Side-chain edits in a minibinder against a GNAT family N-acetyltransferase

The target was a GNAT family N-acetyltransferase from Methanomicrobiales.

Target sequence, possibly one domain of the protein: MVLHIRTADTQDLPILLSLYRDMHDHDEAGEEELLKAWNEIMENPAIFPFILEVNSVPVSSCMFILIPNLSRGARPFGIIENVVTGKEFRNKGYGTALISHVLELAWKKNCYKVMLLSGRKSEAVFRFYEQAGFVRGEKEGFIAYPP

Starting minibinder: MSFDEFIEELVKAIKDFIKEVKKGKAHPIAFLALVRKKLKKFKLKNKEEKKRLKEAVRKELKKEIKKLPPKLQKEVGEERLFIPISLLISLKLR

A model of the two together, with the target as the first chain:
């Protein structure tokens, strides 16, 4: 079993979209909107779309955002979004391996913290992030939606 | 490798994948990753080659998927295979 974690390249958009089908049903955007957003992601050096492969099969992905910062000794911080493991590959430790790799990279980049928000509030989801090294309840999360 | 030889290679890969679907061992995303790898190794010259490749892939997928039991046909159809592969082809040479 060969685990390989890499940053997505321009050819990976369909792979990411395939994984995203397992997050939840969501409306597919038109091709034009998707390509515009994808180009913006590919051009942004602060955005790292990671793909975990097992024996060359893409099984899990997340998006890491590295944010420059002026406080805390000018150390950056990170945010993780779009964490997904394909439903056929769940409960095998792959999501944990991916998140652990991202945290290691963040520490090497001198991040003083990495944050995420989970919309899912089951104990299994909480345990998953805690096993990866996150601490729940350190801050209060606030979300605003357009009017 | 010529463009026609590349089409033949991709057609063979489709046939092999559908055989694996029959065995219950296939994941569409694994095939998508294989197609991505093959496209990285071959240069498409222009929009006409992209169009011809998409047409060849769609034709072969439609033919091979019909060999599957109806239940499996629903699991590996247009949205799971052809649309993602078509997008891979569109992104090539960008």
């Amino acid at each position: 079993m060969v685990l390989h974690i890499r940053t997505a390249d321009t050819q990976d958009l369909p792979i990411l979209l395939s994984l995203y089908r397992d997050m939840h049903d969501h409306d597919e955007a038109g091709e034009e909107e998707l390509l515009k957003a994808w180009n913006e992601i590919m051009e942004n050096p602060a955005i790292f779309p990671f793909i975990l492969e097992v024996n060359s099969v893409p099984v899990s992905s997340c998006m890491f955002i590295l944010i420059p910062n002026l406080s805390r000794g000018a150390r950056p911080f990170g945010i993780i979004e779009n964490v997904v493991t394909g439903k056929e590959f769940r409960n095998k430790g792959y999501g944990t391996a991916l998140i652990s790799h991202v945290l290691e990279l963040a520490w090497k980049k001198n991040c003083y913290k990495v944050m995420l928000l989970s919309g899912r509030k089951s104990e299994a989801v909480f345990r998953f992030y805690e096993q990866a090294g996150f601490v729940r309840g350190e801050k209060e999360g606030f979300i605003a939606y357009p009017p | 490798m010529s463009f026609d030889e590349f089409i033949e290679e991709l057609v063979k890969a489709i046939k092999d994948f559908i055989k694996e679907v029959k065995k219950g061992k296939a994941h569409p995303i694994a095939f998508l990753a294989l197609v991505r790898k093959k496209l990285k190794k071959f240069k498409l010259k222009n929009k006409e080659e992209k169009k011809r490749l998409k047409e060849a892939v769609r034709k072969e997928l439609k033919k091979e998927i019909k060999k599957l039991p109806p239940k499996l046909q629903k699991e590996v159809g247009e949205e799971r295979l052809f649309i993602p592969i078509s997008l891979l082809i569109s992104l090539k040479l960008r």

All structures and binding outcomes below were predicted by computation, and none was measured.

1. The binder edit A33H was predicted to diminish binding sharply relative to the starting design, which remained the running best. A33, in binder helix 2, had packed against target strand residue P58. With histidine, the binder could not be placed reliably, probably because a ring did not fit where a methyl group had sat.

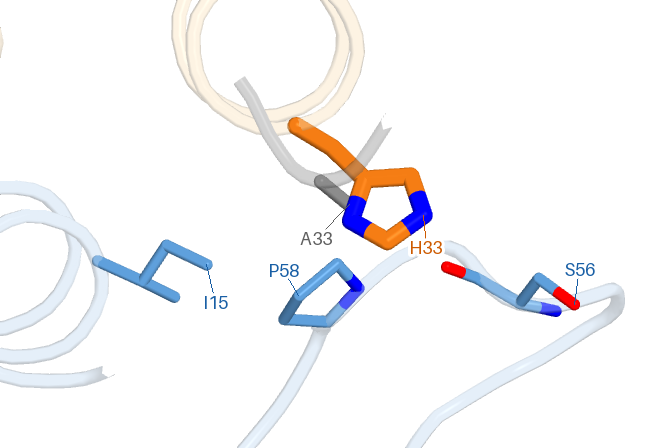
A33H, with the old side chain in gray, the new one in orange, and target I15, S56 and P58 in blue. Throughout, dashed lines are the polar contacts of just the one model drawn; the text counts only contacts that most of the models share.

2. L91G gave a much poorer predicted binder. In helix 5, L91 had rested against target Q11 and P14 and hydrogen-bonded to Q11 through its backbone. Glycine kept no consistent contact, and the binder shifted, gaining polar contacts with target K87 and R21 but losing packing against target F89, V57 and P58. The leucine likely helped hold the binder in register.

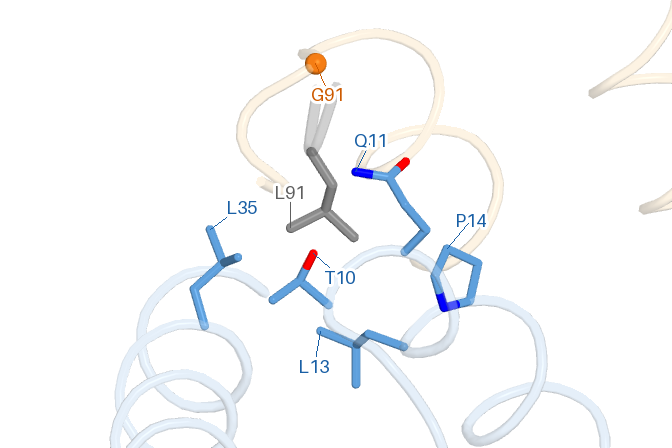
L91G, shown with target T10, Q11, L13, P14 and L35.

3. K92E was predicted to be highly damaging. The binder's loop lysine had only grazed target Q11. Glutamate formed a hydrogen bond to that residue, while the backbone of binder L91 lost its own. This exchange did not readily explain so large an effect.

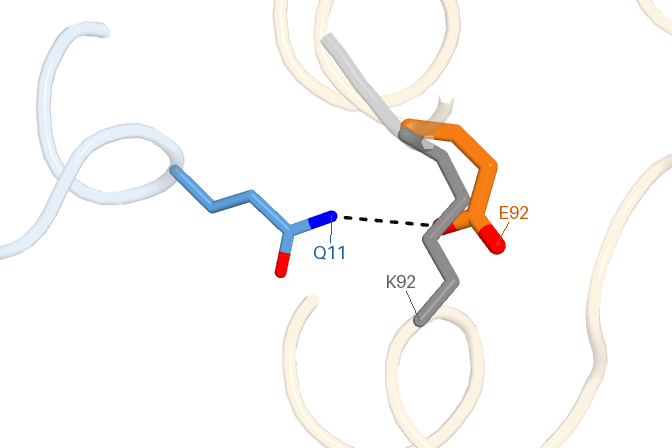
K92E beside target Q11.

4. With L32F, predicted binding was greatly reduced. L32, in helix 2, had lain against P14 and I15 of a target helix, and the variant yielded no trustworthy model of the complex. Both side chains are hydrophobic, so the larger, rigid ring was the likely problem.

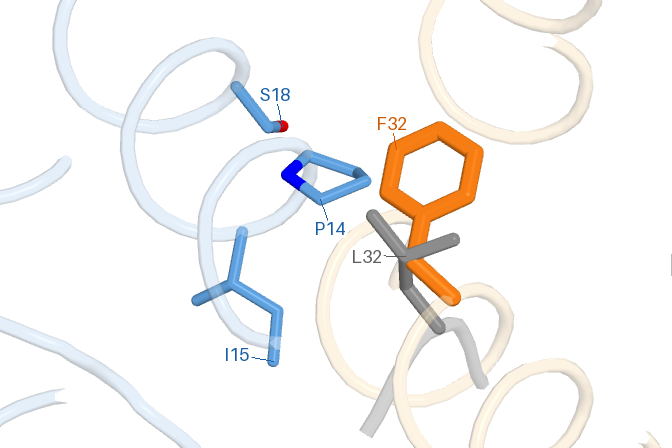
L32F with target P14, I15 and S18.

5. K37R was predicted to boost binding, and the variant became the running best. The helix 2 lysine had hydrogen-bonded to target loop residue S56, and arginine bonded to that residue's backbone. Its guanidinium group, with several hydrogen-bond donors, may have suited a backbone carbonyl well. Meanwhile, the binder's backbone hydrogen bond to target Q11 passed from L91 to L88.

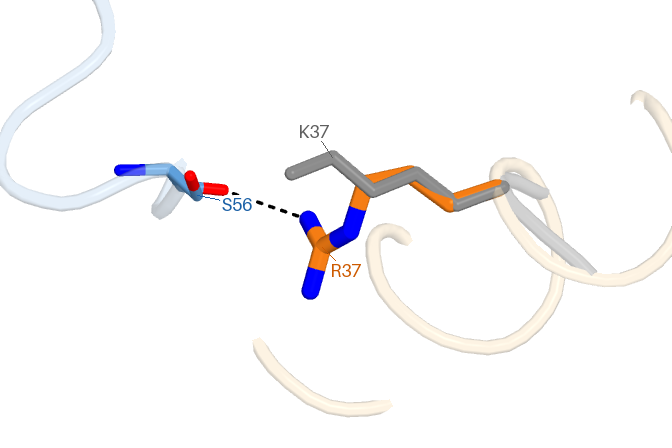
K37R beside target S56.

6. R36F, made with K37R in place, was predicted to destabilize the complex severely. R36, in helix 2, had formed salt bridges with target D9 and D12, despite lying near the positive charge of target R6. No dependable binding arrangement emerged with phenylalanine, plausibly because an uncharged ring could not pair with the two carboxylates.

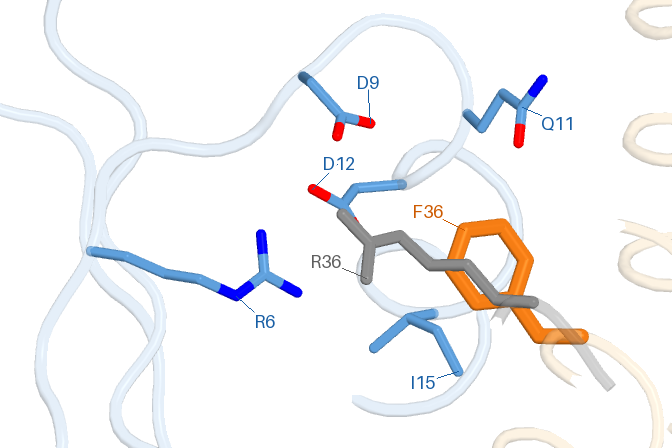
R36F with target R6, D9, Q11, D12 and I15.

7. F82Y left predicted binding essentially unchanged and was not carried forward. Neither residue at this helix 5 position made lasting contact with the target, so the added hydroxyl presumably had little to act on.

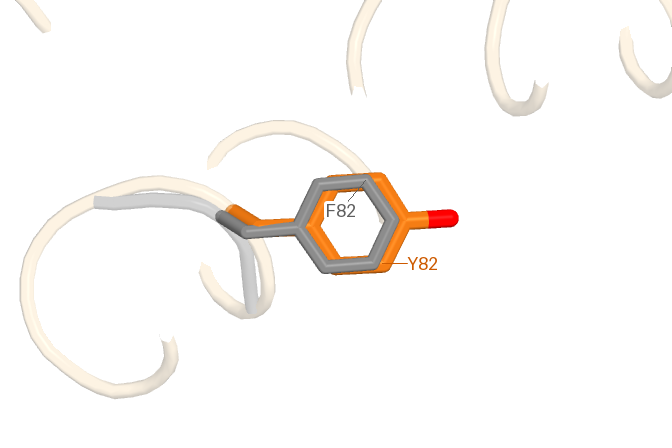
F82Y, with no target residue close enough to be drawn.

8. I29W was predicted to diminish binding greatly. I29, in helix 2, had nestled among target I15, S18, L19, P58 and F89. Tryptophan kept these neighbors and also reached target D22, V59 and G86. However, binder H27 lost its packing against target E88, and binder R37 lost its bond to target S56. The bulky indole may have made its extra contacts at the expense of the surrounding fit.

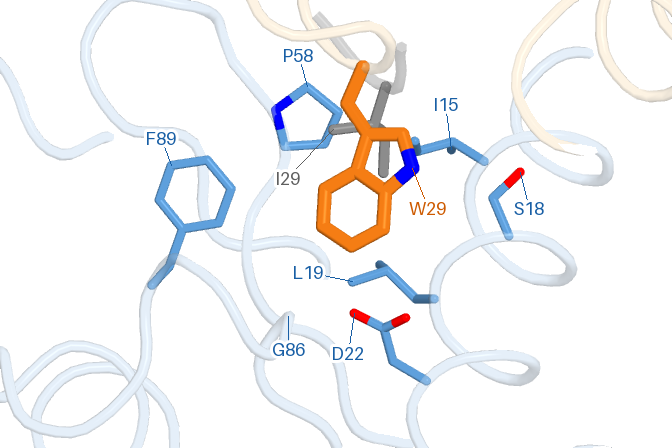
I29W among target I15, S18, L19, D22, P58, G86 and F89.

9. K40D produced a far poorer predicted binder. K40, in helix 2, had made a salt bridge with target loop residue D9, and with aspartate the binder's placement became uncertain. Reversing the charge probably turned an attraction into a repulsion.

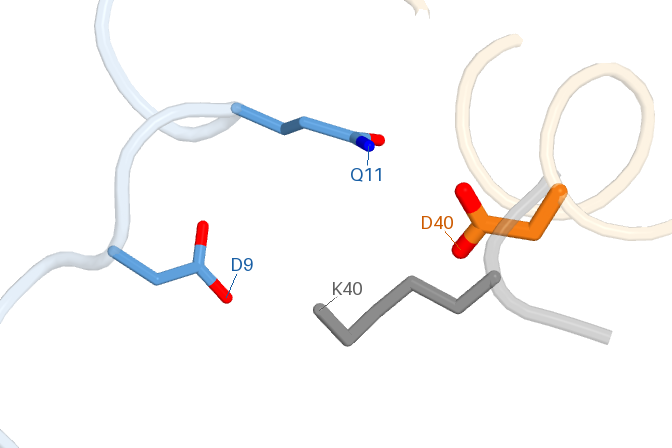
K40D with target D9 and Q11.

10. L88Y was predicted to be severely damaging. Binder L88, in helix 5, had leaned on target P14 while its backbone bonded to target Q11. The variant gave no reliable complex to inspect, but tyrosine may have been too long or too polar for the spot beside the proline ring.

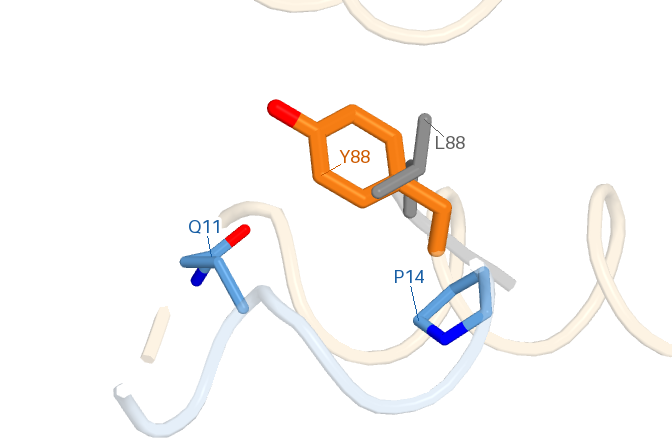
L88Y with target Q11 and P14.

11. Predicted binding was sharply reduced by L91A. Leucine had packed against target Q11 and P14, whereas alanine only brushed Q11. Binder K40 gained a hydrogen bond to target Q11, but binder L88 lost its backbone bond there and binder L87 lost its packing against target L13. Since helix-friendly alanine fared badly, as glycine had, the missing nonpolar bulk seemed a likelier cause than backbone flexibility.

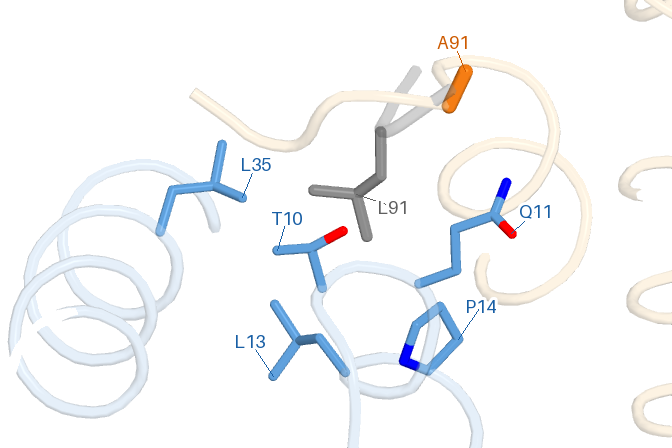
L91A, shown with target T10, Q11, L13, P14 and L35.

12. H27L was predicted to stabilize the complex and joined K37R in the running best. The binder's loop histidine had packed against target loop residues E88 and F89 and hydrogen-bonded to E88. Leucine kept the packing without the bond, and binder L32 regained the contacts with target P14 and I15 seen in the starting design. A nonpolar side chain may have better matched the F89 ring and the aliphatic part of E88.

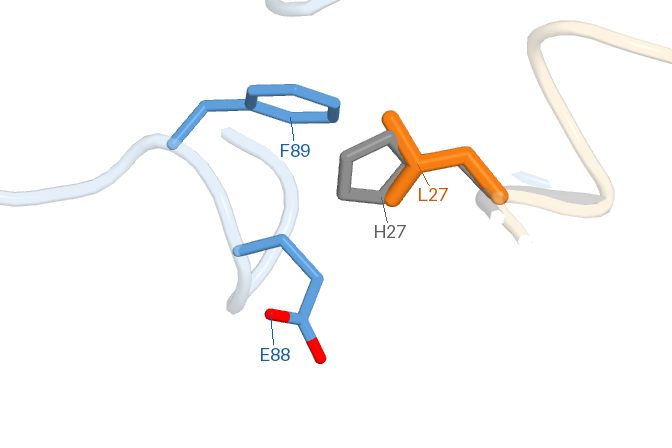
H27L beside target E88 and F89.

13. Against the new running best, R36E was predicted to diminish binding strongly. Where arginine had formed salt bridges with target D9 and D12, glutamate set a negative charge beside both and packed against target Q11. Among other shifts, binder I29 gained target I15 but lost S18 and L19. The lost charge pairing, compounded by repulsion, was the probable cause.

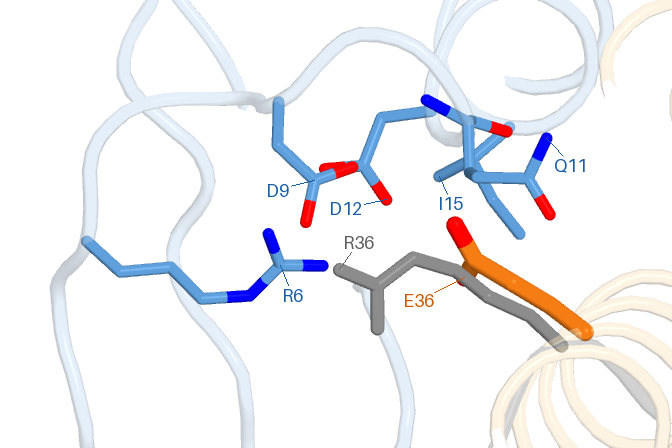
R36E with target R6, D9, Q11, D12 and I15.

14. L88A made a much poorer predicted binder. Leucine had packed against target Q11 and P14, which alanine scarcely reached, and the backbone bond to Q11 returned to binder L91. Packing rearranged elsewhere too, with binder L32 losing target P14 and binder L87 gaining target L35. Together with L88Y, this suggested a preference for a medium-sized nonpolar side chain.

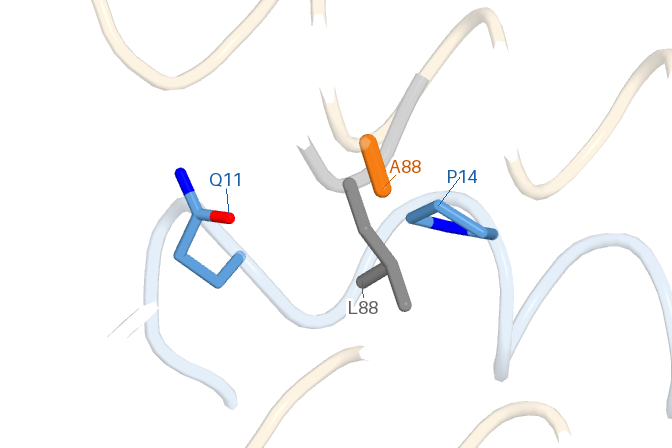
L88A with target Q11 and P14.

15. R36I was predicted to destabilize the complex greatly. Isoleucine touched target I15 but could not replace the salt bridges to target D9 and D12. Despite some new contacts elsewhere, binder L32 lost its packing and binder R37 its bond to target S56. Aromatic, acidic and aliphatic replacements had all fared badly, pointing to arginine's charge pairing as the feature that mattered.

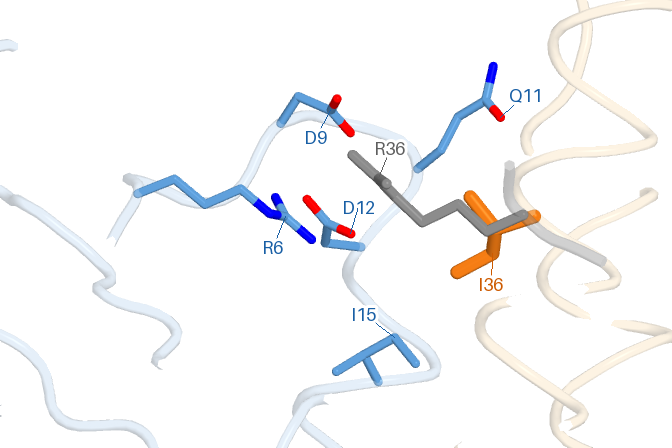
R36I with target R6, D9, Q11, D12 and I15.

The best design overall carried H27L and K37R and was a far better predicted binder than the starting design, with a confidently modelled interface.

Final sequence: MSFDEFIEELVKAIKDFIKEVKKGKALPIAFLALVRRKLKKFKLKNKEEKKRLKEAVRKELKKEIKKLPPKLQKEVGEERLFIPISLLISLKLR

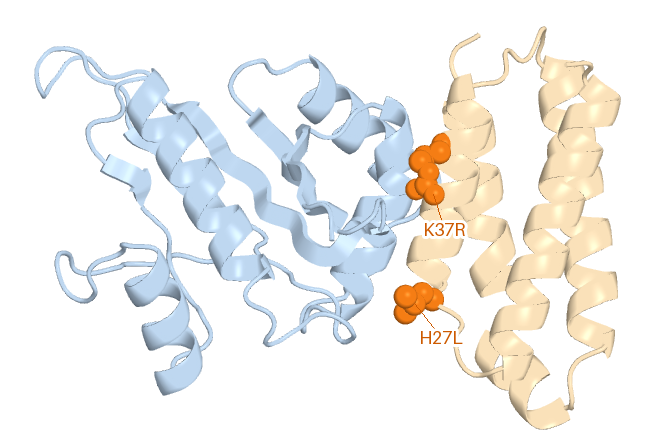
The whole final complex, with the target in pale blue, the binder in pale orange, and the side chains changed by H27L and K37R as orange spheres.

For this target, the predictions favored closely fitted nonpolar packing alongside positive charge. On binder helix 2, they favored R36 and K40 opposite the acidic patch of target D9 and D12, and arginine over lysine at position 37, by the backbone of target S56. The same helix did best with a small A33 against target P58, a branched I29 among target S18, L19, P58 and F89, and an aliphatic L32 against target P14 and I15. On helix 5, leucines 88 and 91 covered target Q11 and P14, beside L87, which was never edited. At binder loop position 27, leucine was preferred to histidine against target E88 and F89.

The predictions argued against larger rings at binder positions 29, 32, 33 and 88, trimming the leucines at 88 and 91, removing the positive charge at 36, and reversing it at 40 or 92. They tended to favor matching size and charge over simply adding contacts or hydrogen bonds.